# An antibody Fv against the lipoyl-binding domain of glycine cleavage system H protein

This site posed a problem of mixed chemistry: aromatic and aliphatic side chains lay among serines, charged groups and exposed backbone, so a binder had to cover greasy surface without stranding polar atoms. The target was the lipoyl-binding domain of glycine cleavage system H protein from Leptospira borgpetersenii serovar Hardjo-bovis.

Target sequence: TALIGISDFAQSALGDIVFVDLPKSGKTVKQFETFGTIESVKAAEDLYAPVGGEVIESNSALSKNPGDVNSKPFDSWMIKVK

Starting Fv: VH: QVQLVQSGAEVKKPGSSVKVSCKSSGGTYQLFVLSWVRQAPGQGLDWMGGIMSMPGKTAYAQKFQGRVTISADIFSNTAYMELNSLTSEDTAVYFCARNDVFVIGNDDLVWGQGTTVTVSS VL: QSALTQPPAVSGTPGQRVTISCSGSDSNIGRNGVNWYQQFPGTAPKLLIYSNNKRPSVVPDRFSGSKSGTSASLAISGLQSEDEAEYYCAAIVSLFSLGVFGGGTQLTVL

Structure prediction before any mutation:
Amino acid sequence: TALIGISDFAQSALGDIVFVDLPKSGKTVKQFETFGTIESVKAAEDLYAPVGGEVIESNSALSKNPGDVNSKPFDSWMIKVK
Amino acid sequence: QVQLVQSGAEVKKPGSSVKVSCKSSGGTYQLFVLSWVRQAPGQGLDWMGGIMSMPGKTAYAQKFQGRVTISADIFSNTAYMELNSLTSEDTAVYFCARNDVFVIGNDDLVWGQGTTVTVSS
Amino acid sequence: QSALTQPPAVSGTPGQRVTISCSGSDSNIGRNGVNWYQQFPGTAPKLLIYSNNKRPSVVPDRFSGSKSGTSASLAISGLQSEDEAEYYCAAIVSLFSLGVFGGGTQLTVL
């Protein structure tokens, strides 16, 4: 399995994260396909899958507390893919 | 560990174009942000533009808009910067720098070795 | 002329703590995170500080950054001869950018 999220460098460049939209468990994503979106006070960007597979879990805590991407970047995985 | 190797030094005449390559080796995924920065002799750093490898979205500094084209080929793991209509003011060392965006917590910004471009008649 | 103002030169002796200032405006430092880059002669810059005060894992903890209002500061404690380099601040305006750069500060270790 792989844990997918964004780099600390990228979250810092985006600024304060206000919204994260992630797929439901069970969705199959292809490599380089969008799997969700992320929005900061400065920009909105699509999230692209670095590997293909089935999404076995999305981190629902980020939908509730999107600022965790900024404050806990090493703990803020977005999806698990098998 | 990502490594970036840039193409060799170039000597160009005014009015011509130059295309500098930046080839990546290593890295976890082919999803990155890559920037081009130049430095004229004795001068500071000057951001030219950047590219997100997927979907190929680019941004350019206003100073270079219309003269610079940045591209990436994810299959060859190579990014390019092309600068047209060269003048002597374009004489500089050109650097690429990359961050792998989909590596959780990644704080690594990797730089190429630089490519010297000299514009003279 | 740079939108971010740095002193052109700073000096110190081994073991000292030195600071390098970076002054900007509401439109750059005031709204954006600040990065610091270190550059030795003849080499590429390297990222020293990002997001005002974060260090990449490879950077020693004697380097620290701070931001207040429209100004930022890089501090180097326990100054070493190997710290002699050019230092640039930058305000990070987008995901694509390595920053709106300051003019650079030459640090000399006496």

Every structure and reported effect came from computer prediction, not measurement. Each round mutated the incumbent, the best design so far. Residues were numbered sequentially along each chain, not by an antibody scheme.

## 1. Light-chain V93G

Light-chain V93, in CDR-L3, only grazed target K42. Given V93G, the variant was expected to roughly equal the incumbent in binding the target.

Glycine still grazed K42, and heavy-chain Q30 gained a hydrogen bond to target Q31. The valine side chain seemed to contribute little. The starting design remained the incumbent.

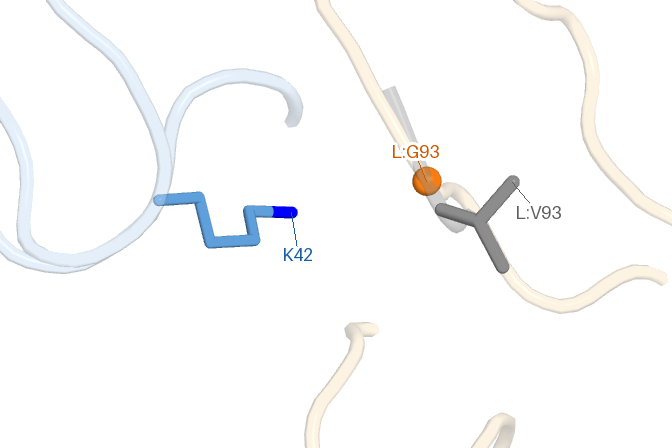
Light-chain V93G beside target K42, with the old side chain gray, the new one orange and target residues blue. In every panel, a dashed line is a polar contact in that particular model; only those that persist from model to model count as bonds in the text.

## 2. Light-chain G33N

The binder was altered by G33N at a CDR-L1 position with no stable target contact. Its predicted grip was thereby tightened.

Asparagine hydrogen-bonded to both the backbone and side chain of target S12, and light-chain S51 also gained a bond to that serine. A small amide probably supplied partners that this polar spot had lacked. G33N was carried forward.

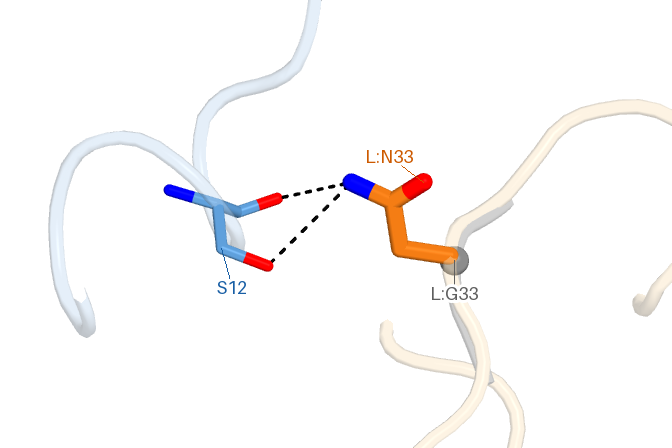
Light-chain G33N with target S12.

## 3. Heavy-chain D100Y/V103A/L109V

In CDR-H3, D100 brushed target S7, V103 brushed target G5, I6 and S7, and L109 rested against target F9. The model said D100Y/V103A/L109V weakened the interface.

Y100 and A103 made backbone hydrogen bonds to S7, but V109 hardly reached F9. Heavy-chain N99 lost its bond to S7, and heavy-chain V101 and F102 lost packing against target I6 and F35, respectively. The lost contacts may have outweighed the gains, though no single mutation could be blamed. All three were discarded.

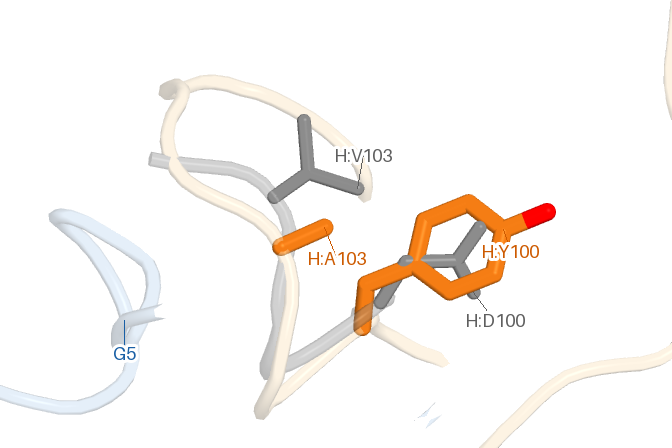
Heavy-chain V103A and D100Y near target G5.

## 4. Heavy-chain N106T

Heavy-chain N106, in CDR-H3, lay against target S7 and paired backbone to backbone with target D8 and F9. With N106T, engagement of the target was predicted to be impaired.

Threonine kept none of this and merely skimmed target F74, while heavy-chain N99 lost its bond to S7. Branching next to the backbone may have disfavored the loop shape needed for pairing. The incumbent stayed.

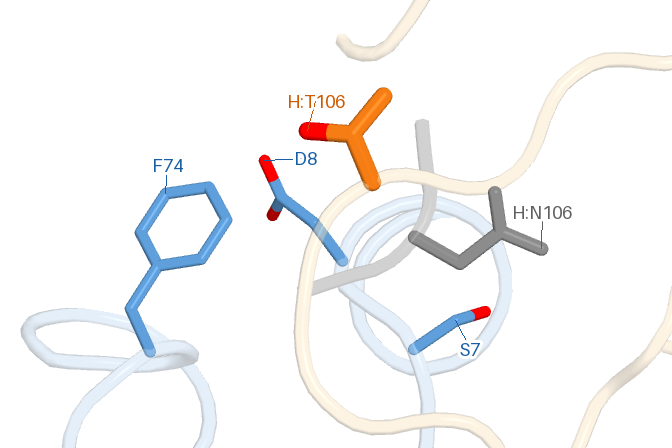
Heavy-chain N106T with target S7, D8 and F74.

## 5. Heavy-chain D100E/F102Y and light-chain F96L

Heavy-chain F102 nestled among target I6, F35, L47, Y48 and P50. Heavy-chain D100 lightly touched target S7, as light-chain F96 did target E45. Next to the incumbent, the D100E/F102Y/F96L variant was predicted to bind better.

Y102 kept all that packing and added a hydrogen bond to the backbone of target Y48. E100 made a backbone hydrogen bond to S7, L96 had no lasting contact, and a few contacts elsewhere lapsed. Tyrosine plausibly suited a greasy patch edged by free backbone, but its share was not isolated. All three mutations were kept.

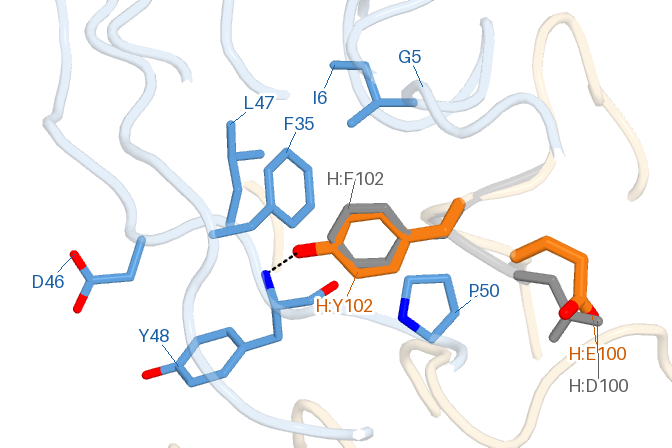
Heavy-chain F102Y and D100E with target residues including I6, F35, L47, Y48 and P50.

## 6. Heavy-chain L31I/D107N

Heavy-chain L31, in CDR-H1, sat against target F32, Y48 and P50, while heavy-chain D107 just reached target F9. The L31I/D107N variant probably bound better, according to the prediction.

I31 covered the same residues, and N107 made glancing contact with target D8 and F9. The contacts did not explain the gain, although removing a negative charge near D8 might have helped. Both mutations joined the incumbent.

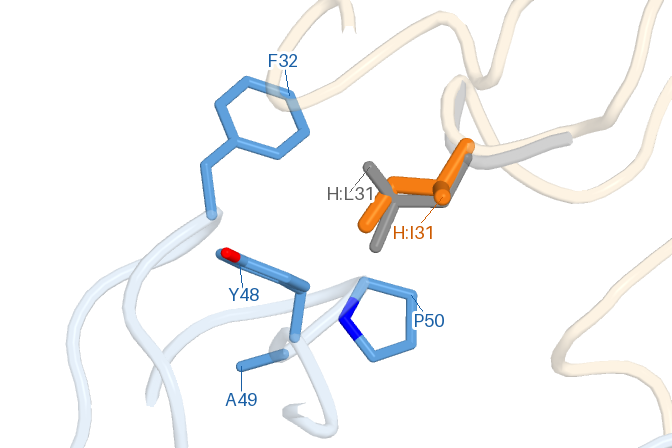
Heavy-chain L31I with target F32, Y48, A49 and P50.

## 7. Heavy-chain I31N and light-chain N32L

Heavy-chain I31 leaned on target F32, Y48 and P50, and light-chain N32 hydrogen-bonded to target K42. Given I31N/N32L, the variant was expected to bind about as well as the incumbent.

N31 stayed against F32 and P50 and bonded to the Y48 backbone. L32 lay along K42, and light-chain N33 lost a bond to target S12. These trades between polar and nonpolar contact may have balanced out. Neither mutation was kept.

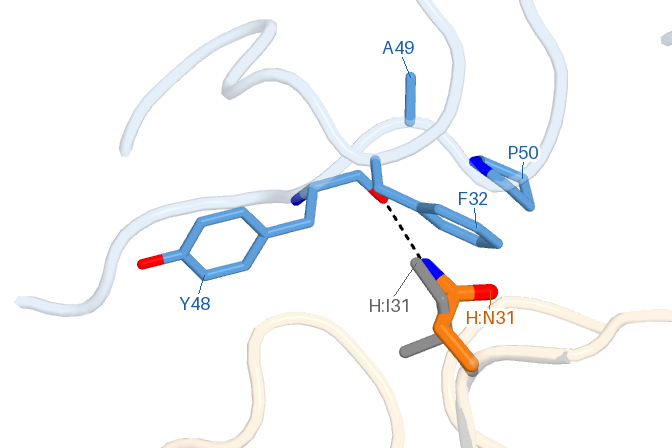
Heavy-chain I31N with target F32, Y48, A49 and P50.

## 8. Heavy-chain N99Y/Y102P/G105A

The binder was altered by N99Y/Y102P/G105A in CDR-H3, where N99 had met target F9, Y102 had filled the patch around target L47, and G105 had skirted target I6, S7, D8, P73 and F74. Its modelled grip was greatly loosened.

P102 made a backbone bond with target G5 but retained only P50 of its former partners. Y99 covered target F9 and A10, and A105 had no persistent contact. Losing the aromatic ring at 102 was a likely cause, though the other mutations could have contributed. The variant was dropped.

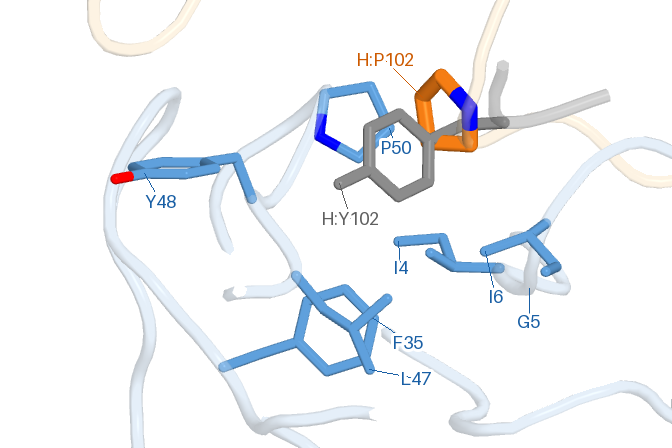
Heavy-chain Y102P with target residues including G5, I6, F35, L47, Y48 and P50.

## 9. Light-chain N32T/Y50L

Light-chain N32 hydrogen-bonded to target K42, while framework Y50 both pressed against and hydrogen-bonded to target D8. The model said N32T/Y50L left the interface about as strong.

T32 lost contact, and light-chain I92 lost its bond to K42. However, L50 spread over target D8, F9 and S12, and heavy-chain N107 took up a bond to D8, perhaps compensating. The incumbent was unchanged.

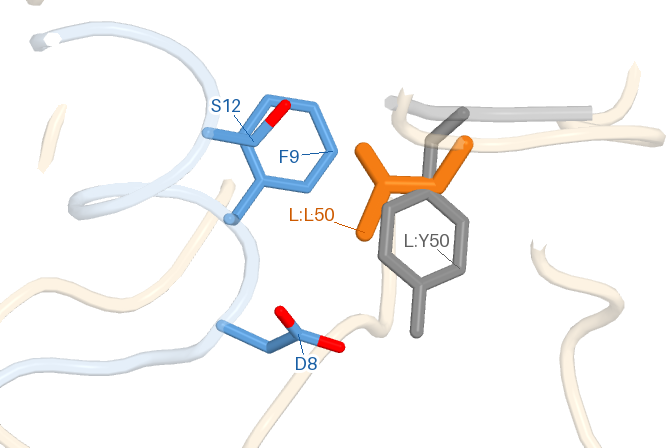
Light-chain Y50L with target D8, F9 and S12.

## 10. Heavy-chain V101Y/I104S/L109V

Heavy-chain V101 paired with the backbone of target S7, I104 lay across target L3, I4, G5, F74 and W77, and L109 met target F9. With V101Y/I104S/L109V, engagement was predicted to be roughly preserved.

S104 and V109 lost contact, heavy-chain Y102 left target L47 and Y48, and heavy-chain N106 lost its bond to target D8. Y101 kept the S7 pairing and reached target I6, A10 and L47. Its ring may have offset the losses, so I104 could not be judged dispensable. None was carried forward.

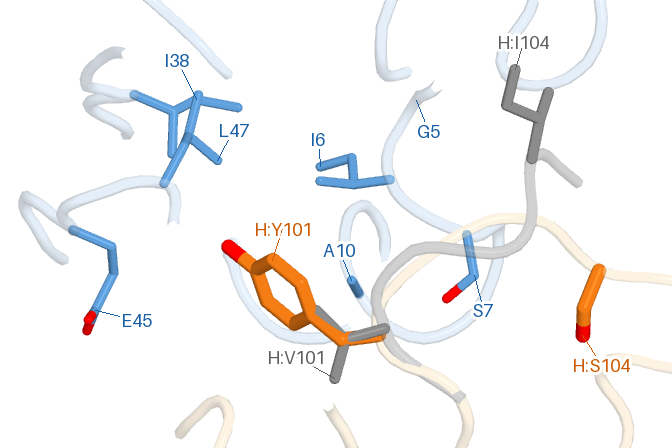
Heavy-chain V101Y and I104S with target residues including I6, S7, A10 and L47.

## 11. Heavy-chain G105I

Heavy-chain G105 passed lightly over target I6, S7, D8, P73 and F74. Next to the incumbent, the G105I variant was predicted to bind worse.

Isoleucine made only faint contacts, and neighboring N106 lost its backbone bonds to target D8 and F9. Glycine's small size or flexibility probably allowed that pairing, which also fit the poor showing of the G105A combination. Glycine was retained.

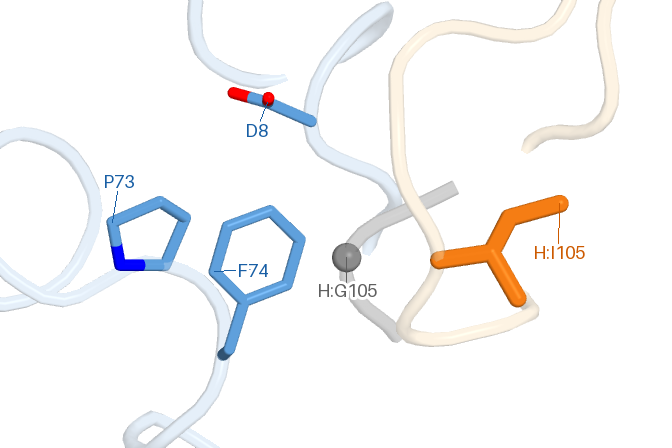
Heavy-chain G105I with target D8, P73 and F74.

## 12. Light-chain S51K

Light-chain S51, in CDR-L2, hydrogen-bonded to target S12. The S51K variant probably bound about equally in the model.

Lysine lay against S12 and bonded to the backbone of target N70. Meanwhile, the salt bridge from light-chain K54 to target D8 vanished, and packing around target F9 was reshuffled. Gains and losses apparently cancelled, and the mutation was not adopted.

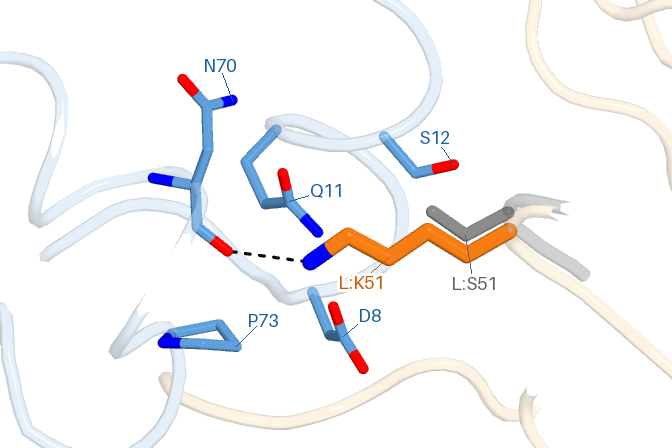
Light-chain S51K with target D8, Q11, S12, N70 and P73.

## 13. Light-chain K54R

Light-chain K54 formed a salt bridge with target D8. Given K54R, the variant was expected to roughly match the incumbent.

Arginine kept the bridge and added a bond to the backbone of target N70. Either cation seemed adequate, and the extra bond may have been worth little in competition with water. Lysine stayed.

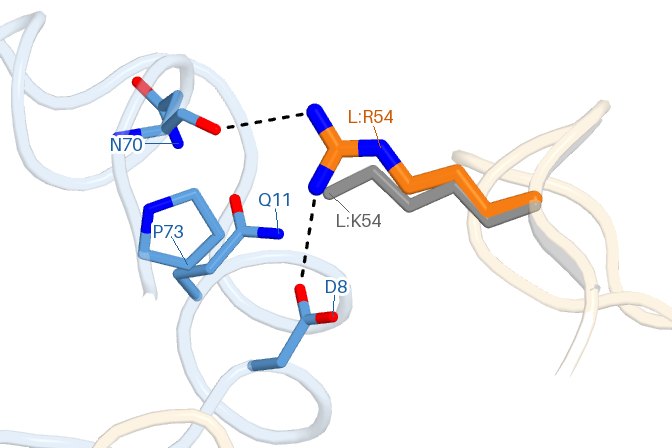
Light-chain K54R with target D8, Q11, N70 and P73.

## 14. Heavy-chain I31Y/N99I and light-chain Y50R

The binder was altered by I31Y/N99I/Y50R. Heavy-chain I31 had covered target F32, Y48 and P50, heavy-chain N99 had met target F9, and light-chain Y50 had bonded to target D8. The predicted grip was sharply loosened.

Y31 held only Y48. I99 still met F9, but heavy-chain L109 and light-chain L47 no longer did. R50 formed a salt bridge with D8 while light-chain K54 lost its own. Lost packing with no net gain in salt bridges was a plausible explanation, without singling out one mutation. All were discarded.

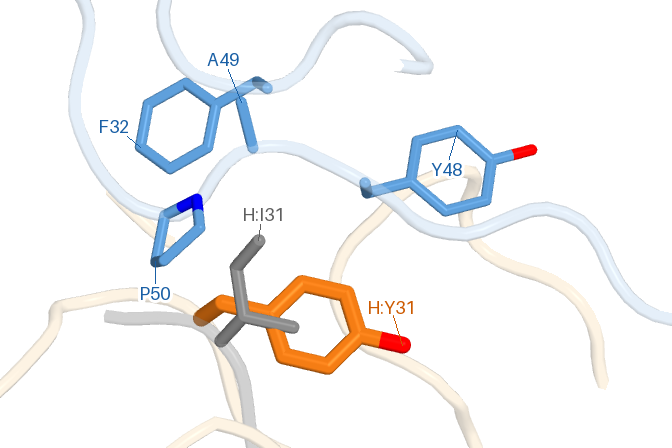
Heavy-chain I31Y with target F32, Y48, A49 and P50.

## 15. Heavy-chain M54V/N106S

Heavy-chain M54, in CDR-H2, rested on target F32, and heavy-chain N106 paired with the backbone of target D8 and F9. The model said M54V/N106S left the interface essentially intact.

V54 touched target F32 and Y48, and S106 kept both backbone bonds. Set beside N106T, this suggested that position 106 tolerated side chains without branching next to the backbone. The incumbent stood.

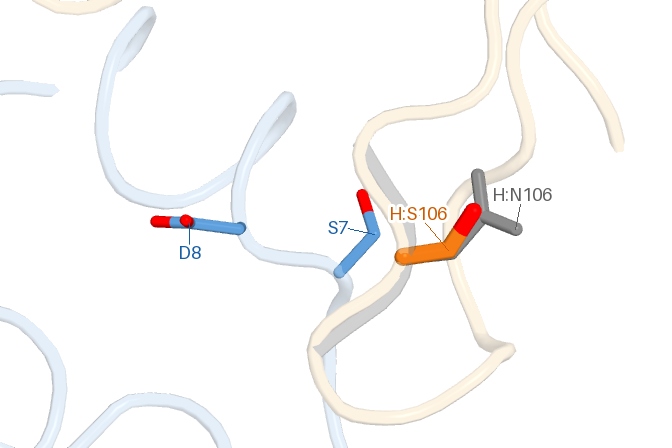
Heavy-chain N106S with target S7 and D8.

## The final design

The best design was the incumbent from round 6, carrying heavy-chain L31I/D100E/F102Y/D107N and light-chain G33N/F96L. It was predicted to bind far better than the start, with a confidently modelled interface.

Final Fv: VH: QVQLVQSGAEVKKPGSSVKVSCKSSGGTYQIFVLSWVRQAPGQGLDWMGGIMSMPGKTAYAQKFQGRVTISADIFSNTAYMELNSLTSEDTAVYFCARNEVYVIGNNDLVWGQGTTVTVSS VL: QSALTQPPAVSGTPGQRVTISCSGSDSNIGRNNVNWYQQFPGTAPKLLIYSNNKRPSVVPDRFSGSKSGTSASLAISGLQSEDEAEYYCAAIVSLLSLGVFGGGTQLTVL

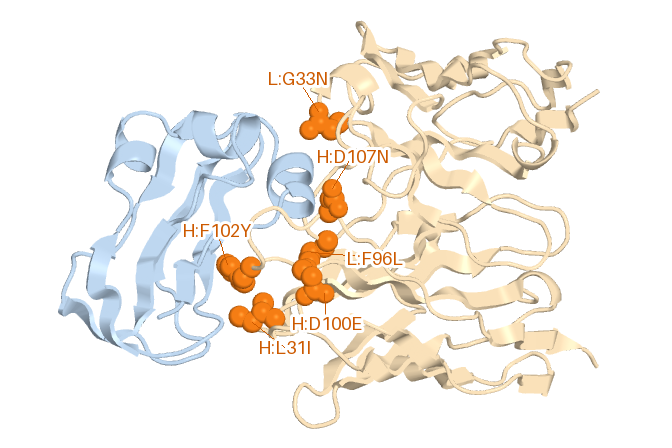
The final complex, with the target pale blue, the binder pale orange and side chains that differ from the start as orange spheres.

## What this target wants

The predictions favored a CDR-H3 that paired with the backbone of target S7, D8 and F9, supported by glycine at heavy-chain 105 and asparagine or serine at 106. They favored an aromatic ring at heavy-chain 102, with tyrosine also bonding to the target Y48 backbone. Heavy-chain I104 covered the patch around target F74 and W77, and its removal was tolerated in a variant that also gained an aromatic at 101. A medium-sized residue at heavy-chain 31 suited target F32, Y48 and P50.

On the polar side, the clearest single predicted gain was asparagine at light-chain 33, facing target S12. Lysine or arginine at light-chain 54 paired with target D8, and heavy-chain K57 with target E45.

The predictions disfavored isoleucine at heavy-chain 105 and threonine at 106. Proline at heavy-chain 102, tyrosine at 31, bulky hydrophobes at 99 and arginine at light-chain 50 were suspect, though tested only in combinations. New contacts offered little predicted benefit when they came at the cost of existing packing or backbone pairing.